The target is a bacterial hydrogenase formation chaperone of the HypC/HybG/HupF family.

Target sequence: MCLAIPMRVIETRGTENDPFDPLIALVDADGVTREIRLDLADRIPDPDEYVIIHAGFAIRTLTTEEAEHNLALMREMAEAVAEHDKEQGNHHEQ

Starting minibinder sequence: SEREKREIYDLAPELSGRIRIKMEQWGFSDAAASFHDRLYQNFMNGNIDKAKEEFERADLSDREREFLSLVLDLFDDLRRELDALDNQ

Backbone model:
């Protein structure tokens, strides 16, 4: 959960408070678009904001800035692992 | 980690509240509300299998079943994450 990678919102559709036309976000998941329910989101995202997804629900909305910070931290952690592997003489693929 | 488990335990009651509000807005039946309340209690008690059994017997409309099956999957996933963290 707390380690989920934020996914970028491309667009939203649906009608608030209409179970026959539920709120849906179209998200970019590594170049593949997915439809994610917004019924349980803490707020409705704007395009280019990000969401944390679990079991087909967006459960948290992140601003672009918040998501960039989270992704930067994940990148920094990945670089630290790569630095550790290089110091131990480990070969790693690029 | 204990932080990751705490985040899930903090998130779960918030999600339960959002679910209840949404079902109320949609006019879901008392049976749906009761099922959700028991599902949440079963999640907190580590008894997701009981919630799955109750789901099969619950007197729910097709639309209620569609939504609540996704809710069941959500809490099942959260329980699995908690169990995985306990094994670290």
């Amino acid at each position: 959960m707390c380690l989920a990678i934020p996914m970028r919102v491309i667009e939203t559709r649906g009608t608030e408070n209409d179970p026959f036309d539920p709120l849906i976000a179209l998200v970019d998941a590594d170049g593949v678009t997915r439809e994610i329910r917004l019924d349980l989101a803490d707020r409705i995202p704007d395009p280019d904001e990000y969401v944390i997804i679990h079991a087909g629900f967006a459960i948290r909305t992140l601003t672009t800035e918040e998501a960039e910070h989270n992704l930067a931290l994940m990148r920094e952690m990945a670089e630290a692992v790569a630095e550790h592997d290089k110091e131990q003489g480990n070969h790693h693929e690029q | 980690s204990e932080r990751e488990k705490r985040e899930i335990y903090d998130l779960a009651p918030e999600l339960s509240g959002r679910i209840r509000i949404k079902m109320e807005q949609w006019g879901f039946s008392d049976a749906a509300a009761s099922f959700h309340d028991r599902l949440y209690q079963n999640f907190m008690n580590g008894n997701i299998d009981k919630a799955k059994e109750e789901f099969e017997r619950a007197d729910l409309s097709d639309r209620e079943r569609e939504f609540l099956s996704l809710v069941l999957d959500l809490f099942d996933d959260l329980r699995r994450e908690l169990d995985a963290l306990d094994n670290q």

All structures and binding effects described here are computed, not measured.

Problem: What happens with R18A, in the binder's first helix?

Solution: Computed binding stays about level, and the starting design remains the baseline. Arg18 hydrogen-bonds to the backbone of target Leu40 and Ile59 and lies against Leu40 and Asp42, whereas alanine only grazes Leu40. New hydrogen bonds, from binder Lys22 to target Asn17 and binder Asp77 to target His54, may offset the loss.

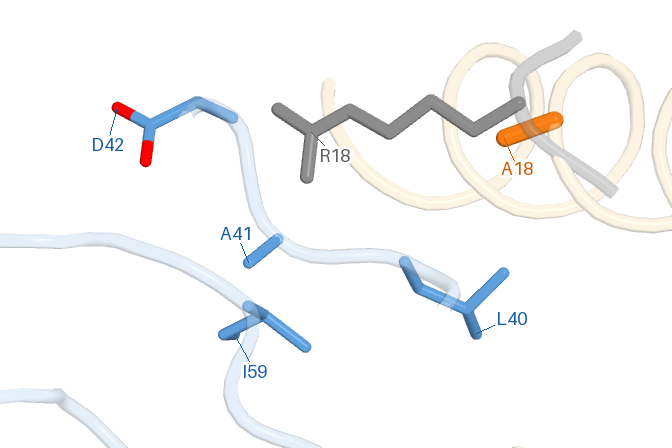
R18A near target Leu40, Asp42 and Ile59, with the old side chain gray, the new one orange and target residues blue. The close-ups each come from a single predicted structure, whose polar contacts are dashed; the discussion ignores those that don't recur across predictions.

Problem: How does L74Y, in the fourth helix, affect the design?

Solution: The predicted effect is negative, so leucine stays. Leu74 rests against target His54, Ala55 and Phe57. Tyrosine keeps the first two but loses Phe57, suggesting that its long, flat ring fits this patch less well than a branched aliphatic side chain.

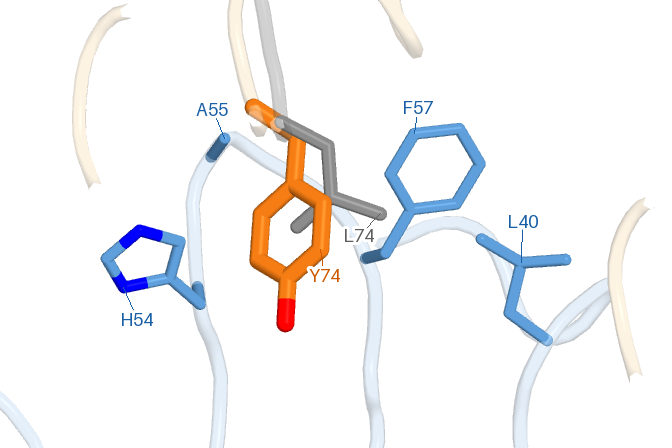
L74Y beside target His54, Ala55 and Phe57.

Problem: What comes of combining E4K and R18M in the first helix with E81Q in the fourth?

Solution: Computed binding hardly moves, and the baseline stands. Lys4 keeps target Leu3 but loses Cys2, while Met18 retains only Leu40. Gln81 gives up the glutamate's hydrogen bond to the backbone of target Met1 and just brushes His54. These contacts seem dispensable, although opposing effects could be hidden within the group.

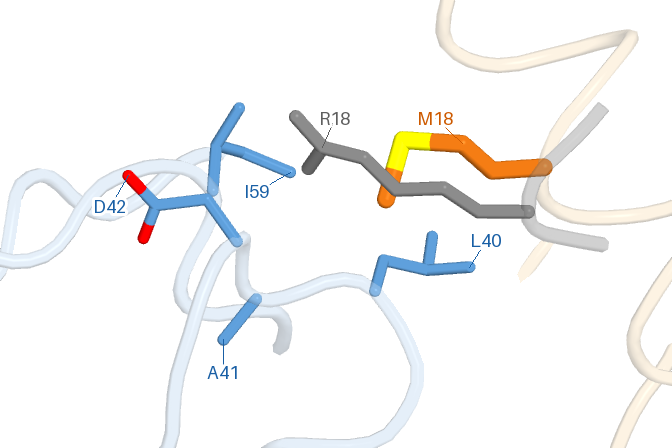
R18M with target Leu40, Asp42 and Ile59.

Problem: What does F67R do in the fourth helix?

Solution: Computed binding goes down sharply, and the substitution is dropped. Phe67 lies against target Phe57, a pairing of nonpolar rings. With arginine, the model cannot place the binder reliably, so its new contacts are unknown. A plausible cause is the cost of burying a charge where a ring used to sit.

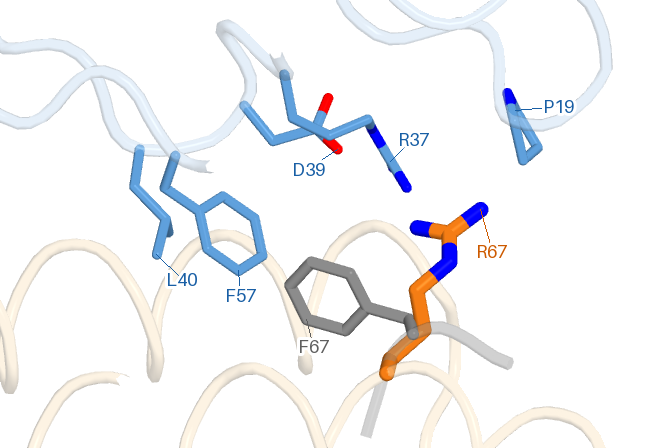
F67R among target Arg37, Asp39, Leu40 and Phe57.

Problem: Does lengthening a fourth-helix acid with D73E matter?

Solution: The predicted effect is neutral, leaving the baseline as it is. Both acids only skim target Ala55, so the extra carbon finds little to do. Elsewhere, binder Arg63 gains a hydrogen bond to the backbone of target Pro19 and binder Trp26 loses target Asn17, without evident benefit or harm.

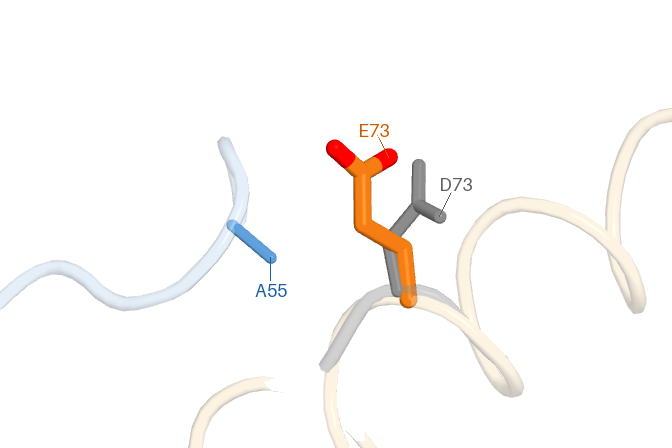
D73E next to target Ala55.

Problem: How does D77M fare, one turn farther along that helix?

Solution: Computed binding is essentially unchanged, and Asp77 is retained. The aspartate has only a glancing contact with target Ala55, while methionine settles against both His54 and Ala55. Added contact at this spot does not by itself bring a predicted gain.

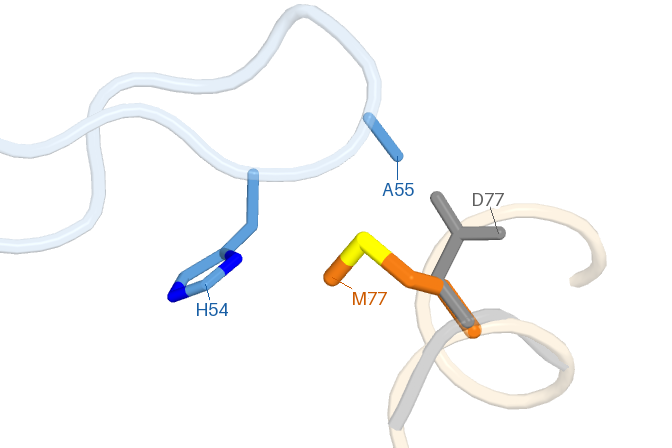
D77M near target His54 and Ala55.

Problem: What follows from V71P, within the fourth helix?

Solution: The predicted effect is strongly negative, so valine stays. Either residue makes only faint contact with target Phe57, but in the variant, binder Leu74 loses its hold on that ring. Proline lacks the backbone NH needed for helical hydrogen bonding, so it probably distorts a helix that carries much of the interface.

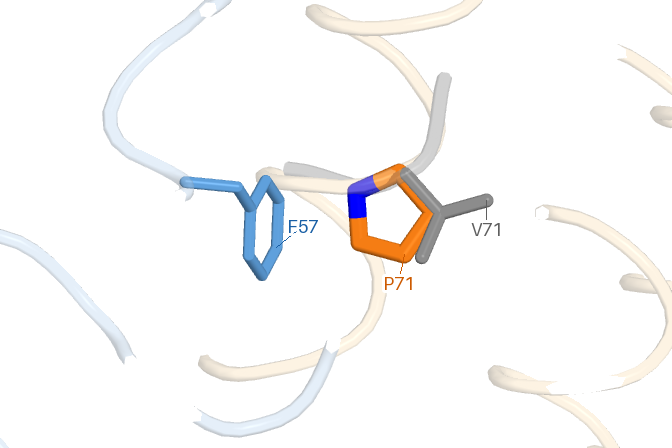
V71P beside target Phe57.

Problem: What is the effect of W26I, in the first helix?

Solution: Computed binding goes down, and the variant is set aside. Trp26 spreads across target Asn17, Pro19 and Asp39, while isoleucine reaches only Pro19. A broad ring seems better able to span these loop residues than a short, branched side chain.

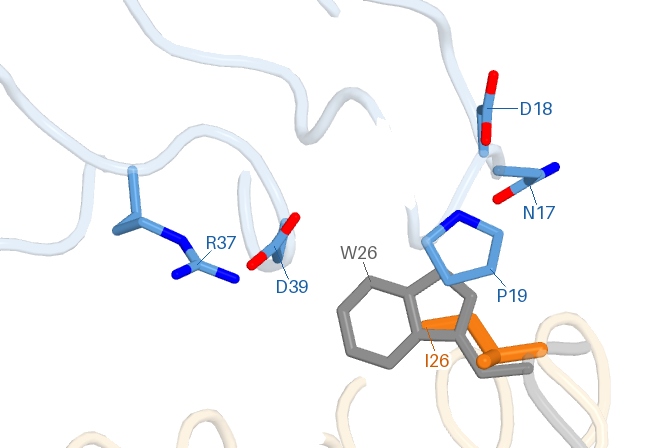
W26I facing target Asn17, Pro19 and Asp39.

Problem: How does an aromatic ring at position 18, R18F, compare with the baseline?

Solution: Its predicted effect is negative, and Arg18 remains. Phenylalanine touches target Leu40 but loses Asp42 and the backbone hydrogen bonds. The alanine and methionine variants lose those too without a predicted penalty, so the likelier problem is fitting a rigid, bulky ring here.

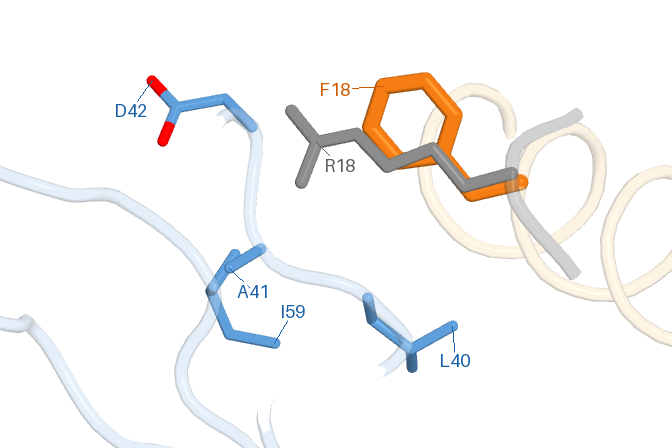
R18F near target Leu40, Asp42 and Ile59.

Problem: What happens when I19L in the first helix joins L70F and D73N in the fourth?

Solution: Computed binding goes down, so none is adopted. Each new residue keeps its predecessor's partners on the target: Leu19 meets Leu40, Phe70 meets Arg37 and Phe57, and Asn73 grazes Ala55. Hydrogen bonds even appear elsewhere, to target Asn17 and His54. The contacts do not explain the decline, and no single substitution can be blamed.

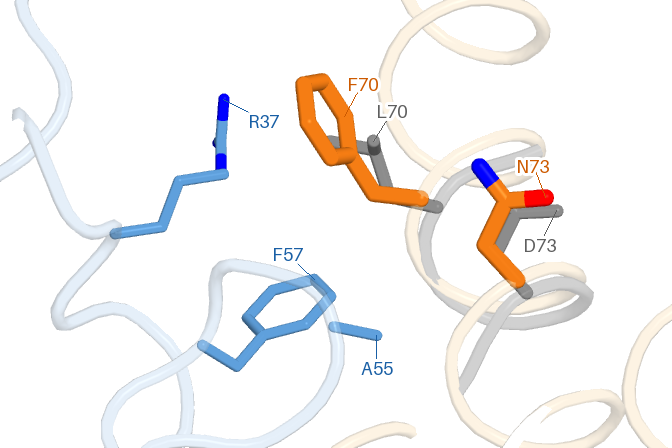
L70F and D73N with target Arg37, Ala55 and Phe57.

Problem: What does L11R in the first helix do together with L70V and D73V in the fourth?

Solution: The predicted effect is large and negative, and the baseline is kept. Leu11 lies against target Ile59, whereas arginine meets Met1 instead and brings its positive charge close to target Arg60. The shorter Val70 keeps target Phe57 but loses Arg37, and Val73 makes firmer contact with Ala55. Charge repulsion and lost packing are both plausible causes, which this variant cannot separate.

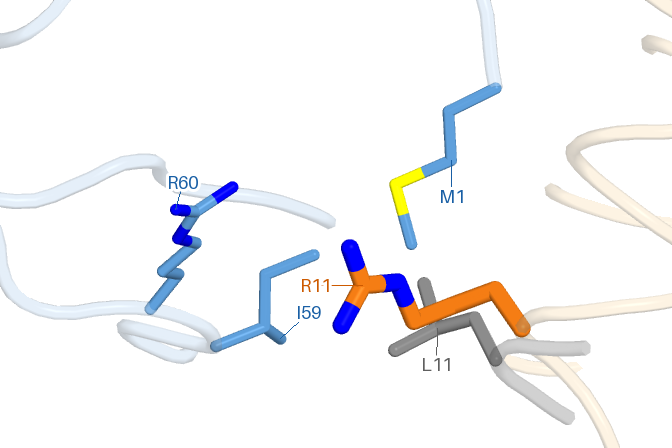
L11R near target Met1, Ile59 and Arg60.

Problem: How do I19Q and Q25Y in the first helix fare alongside L70W in the fourth?

Solution: Down goes computed binding, and all three are discarded. Gln19 still meets target Leu40, Tyr25 makes fuller contact with Asn17, and Trp70 adds Gly56 to Arg37 and Phe57. These additions do not account for the loss. A polar amide against Leu40 or crowding at position 70 might, but neither is tested alone.

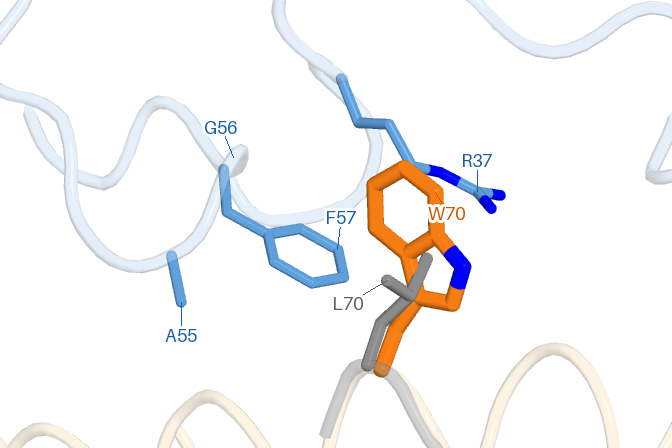
L70W with target Arg37, Gly56 and Phe57.

Problem: What does exchanging one aromatic residue for another, W26Y, bring?

Solution: Computed binding goes up, and this variant becomes the baseline. Tyrosine keeps the tryptophan's contacts with target Asn17, Pro19 and Asp39, adds Asp18, and hydrogen-bonds to Asp39. Nearby, binder Lys22 hydrogen-bonds to target Asn17, while binder Gln25 and Phe28 settle against Asn17 and Pro19, respectively. A ring tipped with a hydroxyl appears to suit a site that combines a proline with polar groups.

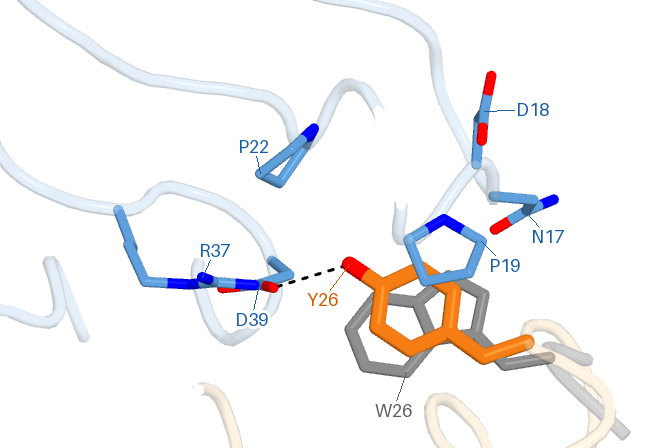
W26Y among target Asn17, Asp18, Pro19 and Asp39.

Problem: What happens when Y26F removes that hydroxyl?

Solution: The predicted effect is negative, so Tyr26 is carried forward. Phenylalanine still covers target Asn17, Asp18 and Pro19, but the contact and hydrogen bond with Asp39 disappear, and binder Phe28 leaves target Pro19. Since only the hydroxyl differs, this supports the inference that its bond to Asp39 helps seat the region.

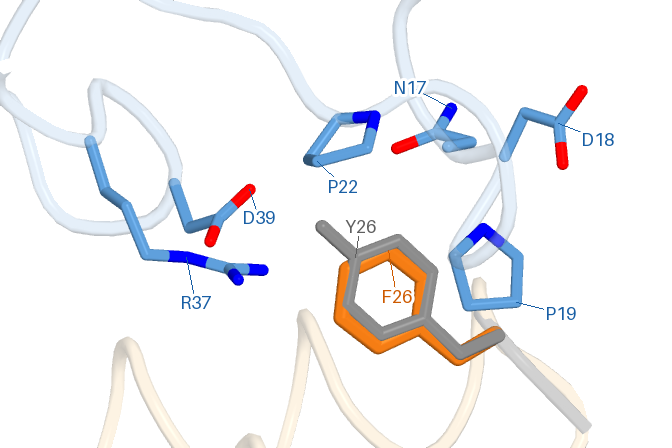
Y26F facing target Asn17, Asp18, Pro19 and Asp39.

Problem: What results from E7I and Y26N in the first helix plus V71F in the fourth?

Solution: Computed binding goes down steeply, and the baseline holds. Before the change, Glu7 has no consistent target partner, Tyr26 spans target Asn17 to Pro19 and Asp39, and Val71 rests against Phe57. The variant yields no trustworthy binding arrangement to compare. Losing the ring at 26 would fit the earlier results, though added bulk at 71 or the change at 7 could contribute.

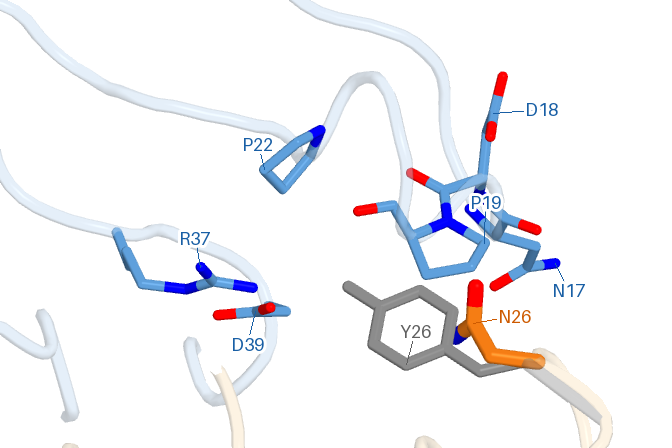
Y26N, overlaid on the baseline pose, with target Asn17, Asp18, Pro19 and Asp39.

Problem: How do E4M and I19V in the first helix perform with R63V in the fourth?

Solution: The predicted effect is positive, and all three enter the baseline. Glu4 only brushes target Met1 in the preceding baseline, whereas Met4 lies against Leu3. Val19 preserves the contact with target Leu40, and Val63 adds Pro19 to the arginine's contact with Phe20. Replacing charged side chains beside nonpolar target residues plausibly helps, but the credit belongs to the set.

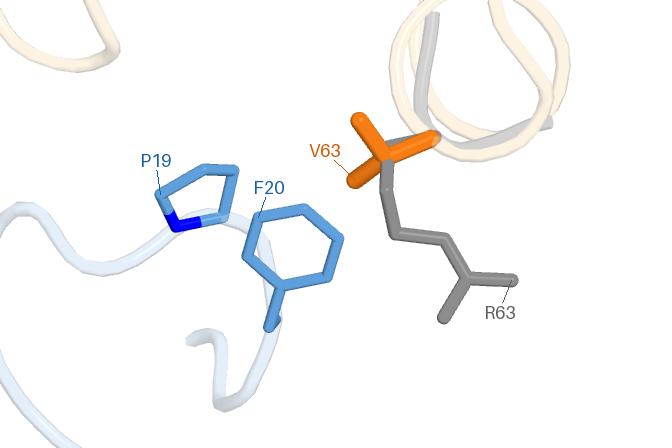
R63V beside target Pro19 and Phe20.

Problem: Does S34A, in the second helix, make a difference?

Solution: Computed binding holds steady, and serine is kept. Neither side chain has a lasting contact with the target, so removing the hydroxyl has no obvious bearing on the interface.

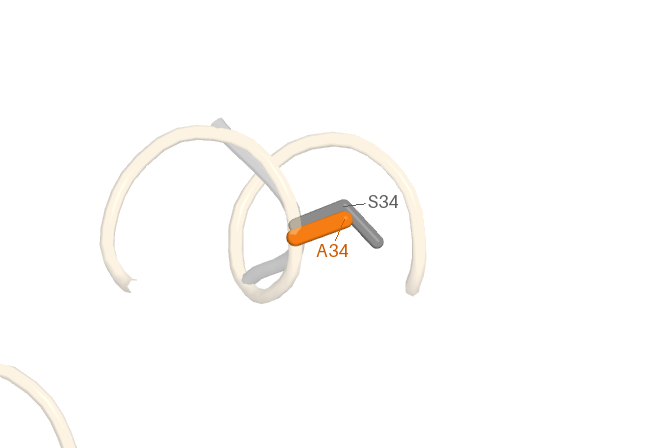
S34A, with no target residue close enough to be drawn.

The best design overall carries E4M, I19V, W26Y and R63V. Its predicted binding is far better than that of the starting design, and its interface is modelled with confidence.

Final sequence: SERMKREIYDLAPELSGRVRIKMEQYGFSDAAASFHDRLYQNFMNGNIDKAKEEFERADLSDVEREFLSLVLDLFDDLRRELDALDNQ

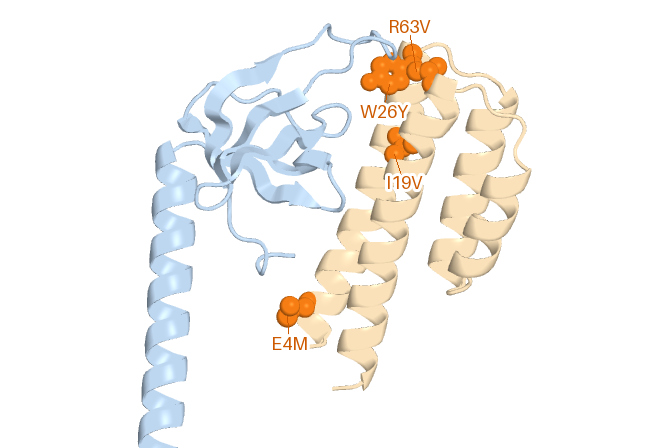
The final complex, with the target pale blue, the binder pale orange and side chains that differ from the start shown as orange spheres.

The predictions favor a binder that presents nonpolar side chains from its first and fourth helices, with a well-placed hydrogen bond alongside. At binder position 26 they prefer tyrosine, whose ring covers target Asn17 to Pro19 while its hydroxyl reaches Asp39. Around target Phe57 they favor keeping binder Phe67, Val71 and Leu74, with Leu70 completing the cluster. Binder Met4, Val19 and Val63 are favored as a group, facing target Leu3, Leu40 and the Pro19–Phe20 pair, respectively.

Binder Arg18 bonds to the target backbone but appears replaceable by alanine, and positions 34, 73 and 77 tolerate the single substitutions tried. The predictions argue against arginine at 67, proline at 71, phenylalanine at 18, tyrosine at 74, and loss of the ring or hydroxyl at 26. Less certainly, because these changes come in combinations, they discourage a positive charge at 11 near target Arg60 and resizing Leu70.